Student: An exposed phenylalanine sits among acidic side chains on a helical face of our target, an ATPase from Halopseudomonas. What does a minibinder need there?

The target sequence: MKAETFADLIKWNSGVHDMLADRMQKAAELNGDERAKGLLTYVADHERMLADTVRKFGGRADEKALNTWLYEHVSEDLPPRDDRKLNFDDWDYERISEEVFDVHNQIIDLYFSMVERAAIPEAKDVMQELYDLHKHETLRLADQVNSGRSL

The starting binder: GFDEEAALSGFSPYFRALFKRAMRKLRGLDPDDPEDIEEVERALRAVVPMLRDYGEDAERFVRDFVRYAREEFGDAIAERVEAVLRQYKR

A model of the two together, with the target as the first chain:
């Protein structure tokens, strides 16, 4: 997906979370490890909620914010999602967790960069909210993942 | 080189993901671009609070990584990397 405006970025972001939710939900049926299946089910639900929340931010955003052009180099291809690298049905609890965090950290890094470069206050406000959302939810997920490791 | 998987053994998946992100930035570093150095420092700063949870394992990790950074990128970069990571003791 090529993103030229903030609206495009929001579509990409919610799409990543939907893709993760879909892949993990399917993998939960196939994975042979009960701890991994439980994690996949939990994180799939969480990723679906994130996708919906990101779309709600887009729906409430000022049109001036949504039509804001992204800074140079972000309008290049966003980080690719290679489906073969997301082998959730074969991975264990630790490997699944690590990959989800890697995806989340890439999104967080992107929004950090967006907030730093935002010239339009309305866009900056929404970018900051999306940054905070992803930071907060990733820390919640990390806490949940860490609790599940002890079993 | 730096054996990433061995160094990260026993660390949480969240720590491992944060550090691997920092390592990708470091390996792609343009030493003449101050923004690249700043991005590496910011990425490493994210692991600092978590290092406090690992006791002697944290000290070994920091020592080994700083040694790697010095060998691969020189004293100047290694000193900046060490300054960031050792904040966990403060």
């Amino acid at each position: 997906m090529k993103a030229e405006t903030f609206a495009d970025l929001i579509k990409w972001n919610s799409g990543v979370h939907d893709m993760l939710a879909d892949r993990m939900q399917k993998a939960a049926e196939l994975n042979g490890d009960e701890r991994a299946k439980g994690l996949l089910t939990y994180v799939a639900d969480h990723e679906r909620m994130l996708a919906d929340t990101v779309r709600k931010f887009g729906g409430r955003a000022d049109e001036k914010a949504l039509n804001t052009w992204l800074y140079e180099h972000v309008s290049e291809d966003l980080p690719p999602r290679d489906d073969r690298k997301l082998n959730f049905d074969d991975w264990d609890y630790e490997r699944i967790s690590e990959e989800v965090f890697d995806v989340h950290n890439q999104i967080i890094d992107l929004y950090f960069s967006m907030v730093e470069r935002a010239a339009i206050p309305e866009a900056k406000d929404v970018m900051q909210e999306l940054y905070d959302l992803h930071k907060h939810e990733t820390l919640r997920l990390a806490d949940q993942v860490n609790s599940g490791r002890s079993l | 080189g730096f054996d990433e998987e061995a160094a990260l053994s026993g660390f949480s998946p969240y720590f491992r993901a944060l550090f691997k992100r920092a390592m990708r930035k470091l390996r792609g570093l343009d030493p003449d671009d101050p923004e690249d150095i700043e991005e590496v420092e910011r990425a490493l700063r994210a692991v600092v609070p978590m290092l406090r949870d690992y006791g002697e394992d944290a000290e070994r990790f920091v020592r080994d990584f700083v040694r790697y950074a010095r060998e691969e990128f020189g004293d100047a970069i290694a000193e900046r990397v060490e300054a960031v990571l050792r904040q966990y003791k403060r």

Tutor: We can follow swaps in the binder, comparing each mutant with the current lead, which is initially the starting design. The complexes are modeled, so every structure and binding outcome is a prediction, not a measurement.

Student: Binder Lys25, in helix 2, forms a salt bridge with target Asp109. What is predicted for Lys25 to Asn?

Tutor: Decline. Asn25 makes no lasting contact, probably being too short and lacking the charge. A new bridge from binder Lys20 to target Glu99 does not compensate.

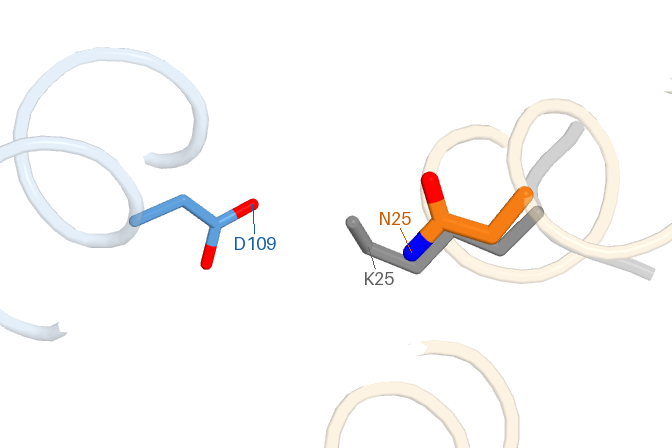
Lys25 to Asn near target Asp109, with the old side chain gray, the new one orange and target residues blue. Dashes in these pictures mark polar contacts in a single prediction; a bond that most other predictions lack is treated as absent in the text.

Student: Loop residue Phe11 grazes target Arg149, and Lys20 bridges to target Glu98. Does Phe11 to Leu with Lys20 to Val reduce binding?

Tutor: No, predicted binding holds, and the lead stays. Neither new residue engages the target. Binder Arg16 also pairs with Glu98, which may make Lys20 dispensable, and small packing shifts elsewhere may help.

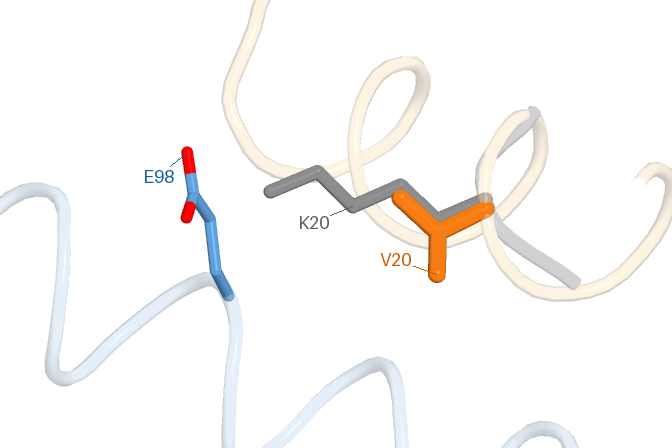
Lys20 to Val near target Glu98.

Student: Arg21, in helix 2, lies against target Asn105 and bridges to Asp109. Arg42, in helix 3, rests on target Phe112. What happens with Arg21 to Asp plus Arg42 to Lys?

Tutor: Predicted binding deteriorates sharply, and no reliable docking emerges. A carboxylate facing Asp109 would plausibly be repelled, though the swaps are not separated here.

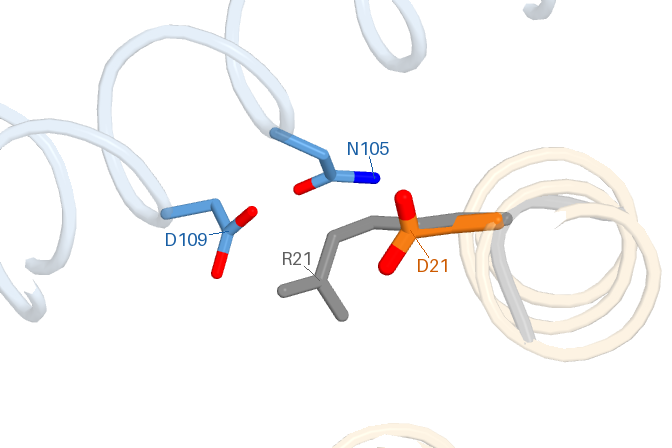
Arg21 to Asp, overlaid on the lead's pose, with target Asn105 and Asp109.

Student: Lys89, in helix 5, has no stable target contact. Your prediction for Lys89 to Arg?

Tutor: Unchanged. Arg89 also stays clear of the target and keeps the same charge. The swap is not kept.

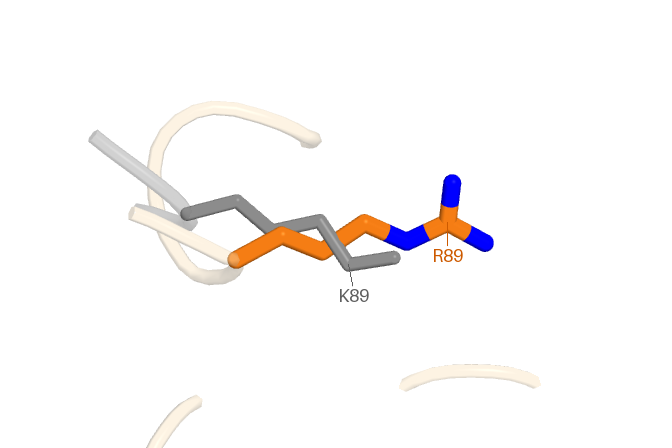
Lys89 to Arg, with no target residue near enough to draw.

Student: Back to the arginines facing target Asp109 and Phe112. Does Arg21 to Ile with Arg42 to Lys reduce binding?

Tutor: Yes, greatly, in the prediction, and the placement becomes uncertain. Isoleucine brings no negative charge, so losing the salt bridge may be enough, although Lys42 could contribute.

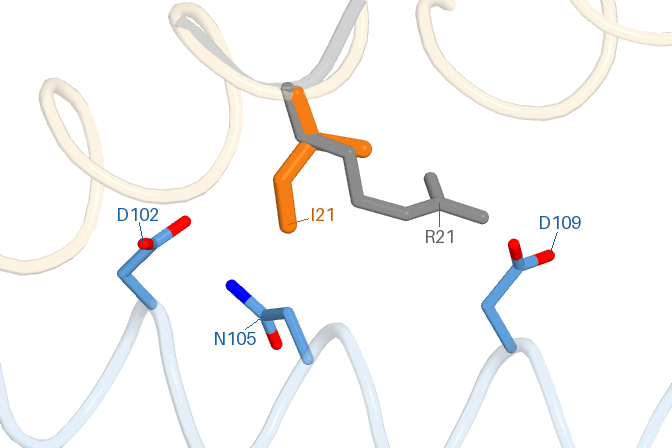
Arg21 to Ile, overlaid on the lead's pose, with target Asp102, Asn105 and Asp109.

Student: Pro13, in helix 2, nestles against target Glu94, Ser97, Glu98, Phe101 and Arg149. What happens with Pro13 to Glu plus Phe11 to Leu, beside Arg149?

Tutor: Binding is expected to fall steeply, with no dependable pose. Leu11 was tolerated earlier, so suspicion falls on Glu13, which replaces a compact ring with a charge near target glutamates.

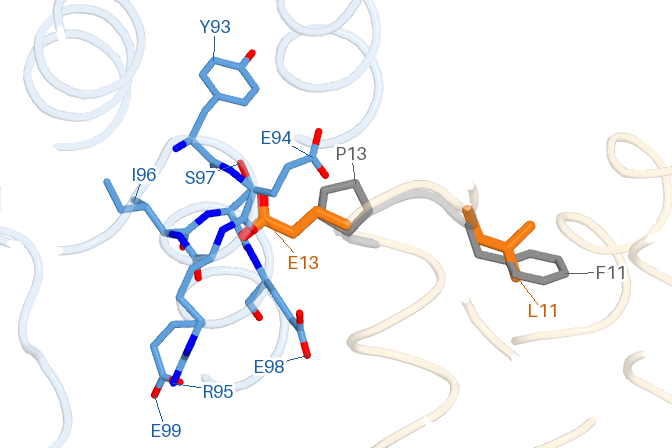
Pro13 to Glu and Phe11 to Leu, overlaid on the lead's pose, with target Glu94, Ser97 and Glu98.

Student: In helix 2, Ala17 touches target Phe101 and Arg24 bridges to target Asp102. A verdict on Ala17 to Ile with Arg24 to Glu?

Tutor: Decline, predicted to be large, leaving no trustworthy complex. Isoleucine may crowd Phe101, and glutamate may repel Asp102; either could be responsible.

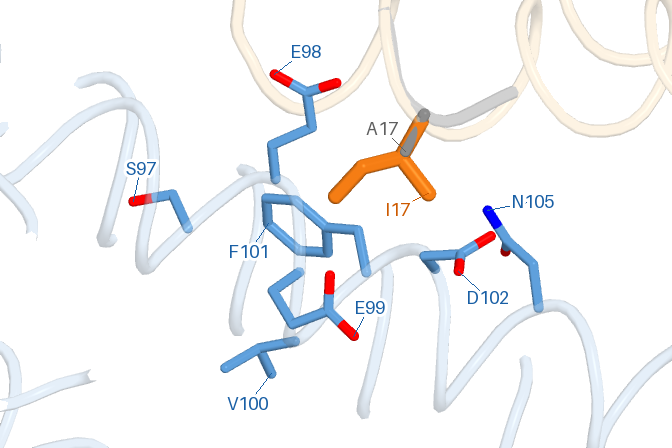
Ala17 to Ile, overlaid on the lead's pose, near target Phe101 and Asp102.

Student: Does Arg24 to Tyr alone, at that Asp102 bridge, reduce binding?

Tutor: Yes, predicted binding drops. Tyr24 finds no steady partner, suggesting that the positive charge is what serves here.

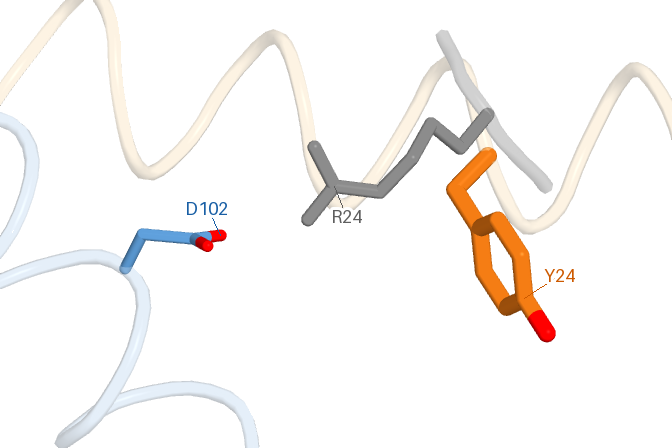
Arg24 to Tyr near target Asp102.

Student: What happens with Pro13 to Asn, at the patch around target Phe101, plus Glu35 to Asp in helix 3, where the glutamate brushes target Arg117?

Tutor: Modeled binding deteriorates badly, with no convincing pose. Glu35 is peripheral, so I suspect position 13 again. Proline may offer both a snug fit and a rigid helix start, but neither mutant isolates it.

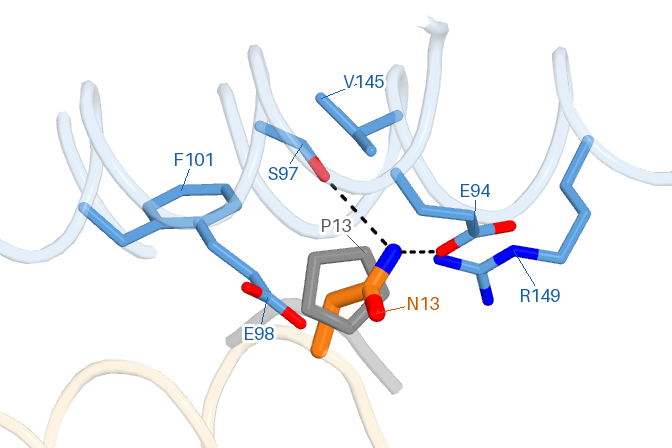
Pro13 to Asn near target Glu94, Ser97, Glu98, Phe101 and Arg149.

Student: Leu18, in helix 2, only skims target Asn105. A verdict on Leu18 to His?

Tutor: Decline, as computed. His18 skims Asn105 too, and binder Ala17 now touches target Asp102. These contacts do not explain the loss.

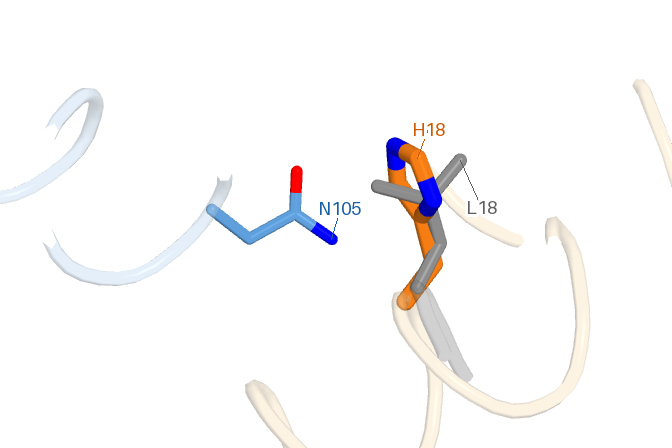
Leu18 to His near target Asn105.

Student: Neither Phe15 in helix 2 nor Met50 in helix 3 holds a target contact. Does Phe15 to Leu with Met50 to Arg reduce binding?

Tutor: No, it increases predicted binding, and this mutant becomes the current lead. Leu15 stays off the target, while Arg50 grazes target Leu139. Binder Arg24 gains target Gln106, and binder Tyr14 loses target Thr138. Added positive charge may suit this acidic face, but neither swap can take sole credit.

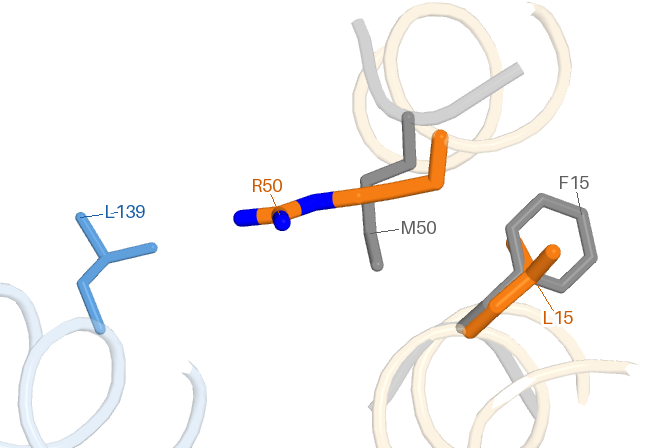
Met50 to Arg and Phe15 to Leu, with target Leu139.

Student: Tyr14, in helix 2, sits against target Phe101, Leu139 and Ala142, while loop residue Tyr54 has no regular partner. What happens with Tyr14 to Phe plus Tyr54 to Phe?

Tutor: Predicted binding improves greatly, and both swaps join the lead. Phe14 keeps those neighbors and regains target Thr138, Phe54 settles onto Leu139, and binder Arg21 reaches target Gln106. This largely nonpolar patch probably prefers rings without hydroxyls, which are costly to bury. Each swap's share is unknown.

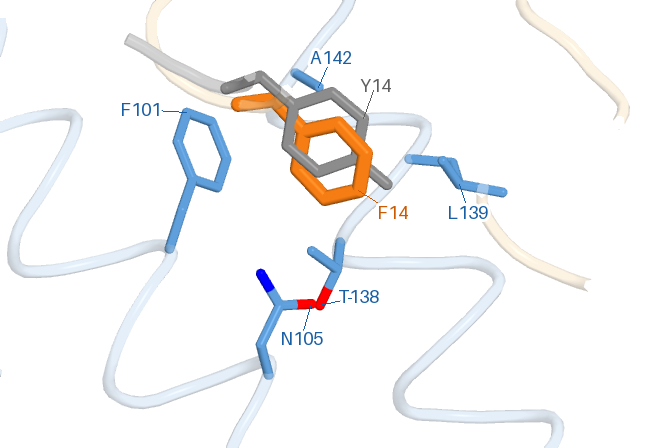
Tyr14 to Phe with target Phe101, Thr138, Leu139 and Ala142.

Student: Phe14 now occupies that patch, and Ala46, in helix 3, rests on target Phe112. A verdict on Phe14 to Arg with Ala46 to Arg?

Tutor: Decline, a severe one in the model, with no credible docking. Arg14 would push a charge into the nonpolar patch, and Arg46 may be too bulky beside Phe112.

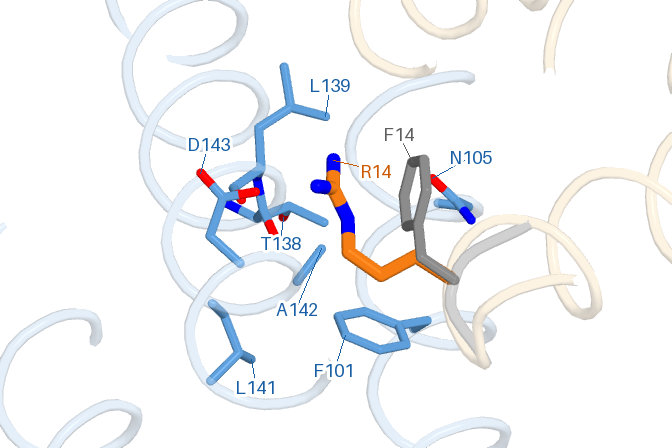
Phe14 to Arg, overlaid on the lead's pose, with target Phe101, Thr138, Leu139 and Ala142.

Student: Arg21 lies along target Asn105 and Gln106 and bridges to Asp109. Does Arg21 to Asn alone reduce binding?

Tutor: Yes, predicted binding falls drastically, and the pose is unresolved. This isolates position 21: a short, neutral amide apparently replaces neither arginine's reach nor its charge.

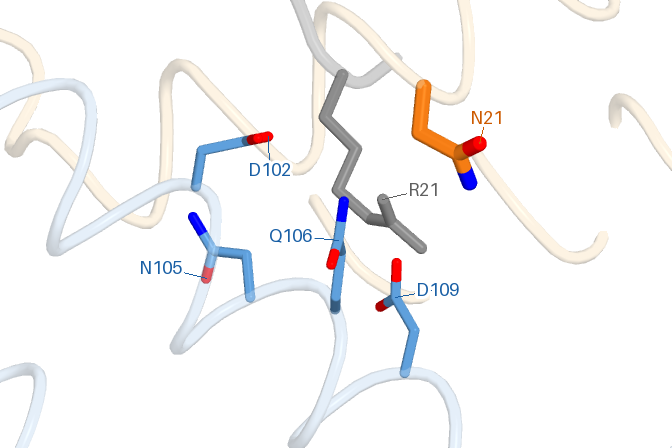
Arg21 to Asn, overlaid on the lead's pose, with target Asn105, Gln106 and Asp109.

Student: What happens with Ala46 to Gly, where the methyl meets target Phe112?

Tutor: Binding is predicted to improve, and Gly46 enters the lead. It hardly touches Phe112, while binder Arg42 now lies against target Glu116. Removing the methyl may let helix 3 settle more favorably.

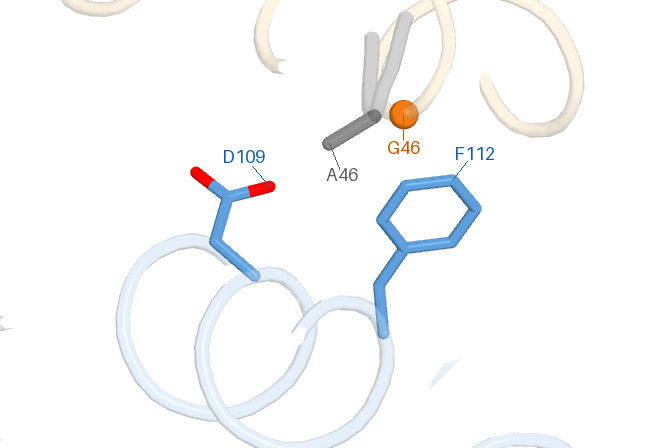
Ala46 to Gly near target Asp109 and Phe112.

Student: Pro49, in helix 3, lightly touches target Tyr131 and Lys135. A verdict on Pro49 to Trp?

Tutor: Decline, by prediction. Trp49 leans on target Phe112, but binder Lys25 loses its bridge to Asp109. The large ring may shift the binder enough to cost more than it adds.

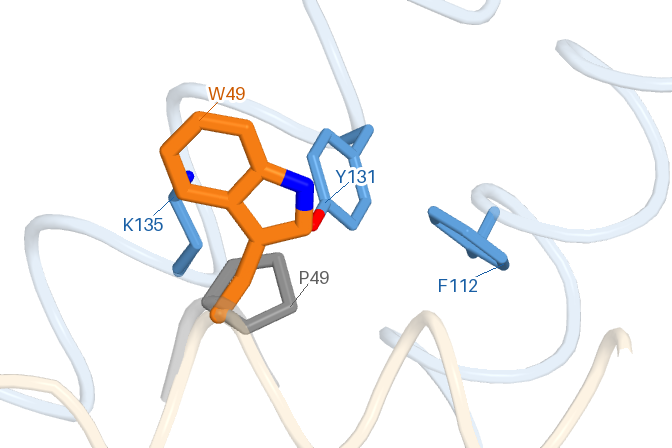
Pro49 to Trp with target Phe112, Tyr131 and Lys135.

Student: Arg21 pairs with target Asp109, and Arg45, in helix 3, with target Glu116. Does Arg21 to Phe with Arg45 to Asn reduce binding?

Tutor: Yes, computed binding weakens. Phe21 still covers target Asn105, Gln106 and Asp109 but cannot form a salt bridge, and Asn45 merely brushes target Phe112. Binder Arg42 also loses Glu116, and binder Arg50 loses a bridge to Asp109. Bulk may preserve the pose without replacing the charge pairing.

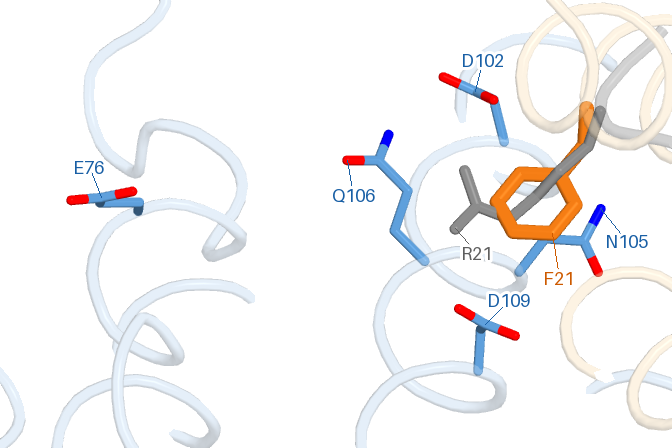
Arg21 to Phe with target Asn105, Gln106 and Asp109.

Student: Which design comes out best overall?

Tutor: The one carrying Tyr14 to Phe, Phe15 to Leu, Ala46 to Gly, Met50 to Arg and Tyr54 to Phe. It is predicted to bind far better than the start, with a confidently modeled interface.

Its sequence: GFDEEAALSGFSPFLRALFKRAMRKLRGLDPDDPEDIEEVERALRGVVPRLRDFGEDAERFVRDFVRYAREEFGDAIAERVEAVLRQYKR

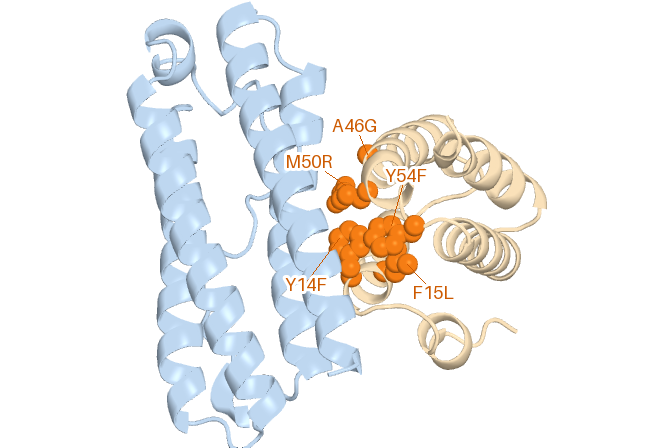
The final complex, with the target pale blue, the binder pale orange and side chains that differ from the start as orange spheres.

Student: So what does this target want from a binder?

Tutor: The predictions favor a nonpolar center with positive charges alongside. Binder Phe14 covers target Phe101, Thr138, Leu139 and Ala142, Phe54 adds to Leu139, and compact Pro13 and Ala17 fit against Phe101.

Among the charges, binder Arg21 seems to matter most, pairing with target Asp109. Lys25 and Arg50 join it there, and Arg50 also hydrogen-bonds to target Asn105. Binder Arg24 meets target Asp102, Arg45 meets Glu116, and Arg16 meets Glu98, where Lys20 looks optional.

The predictions favor glycine at binder position 46 and disfavor tryptophan at 49, histidine at 18 and neutral replacements at 21, 24 or 25. On evidence from paired swaps, they also argue against acids facing the target's acids, polar replacements for Pro13 and a charge at position 14.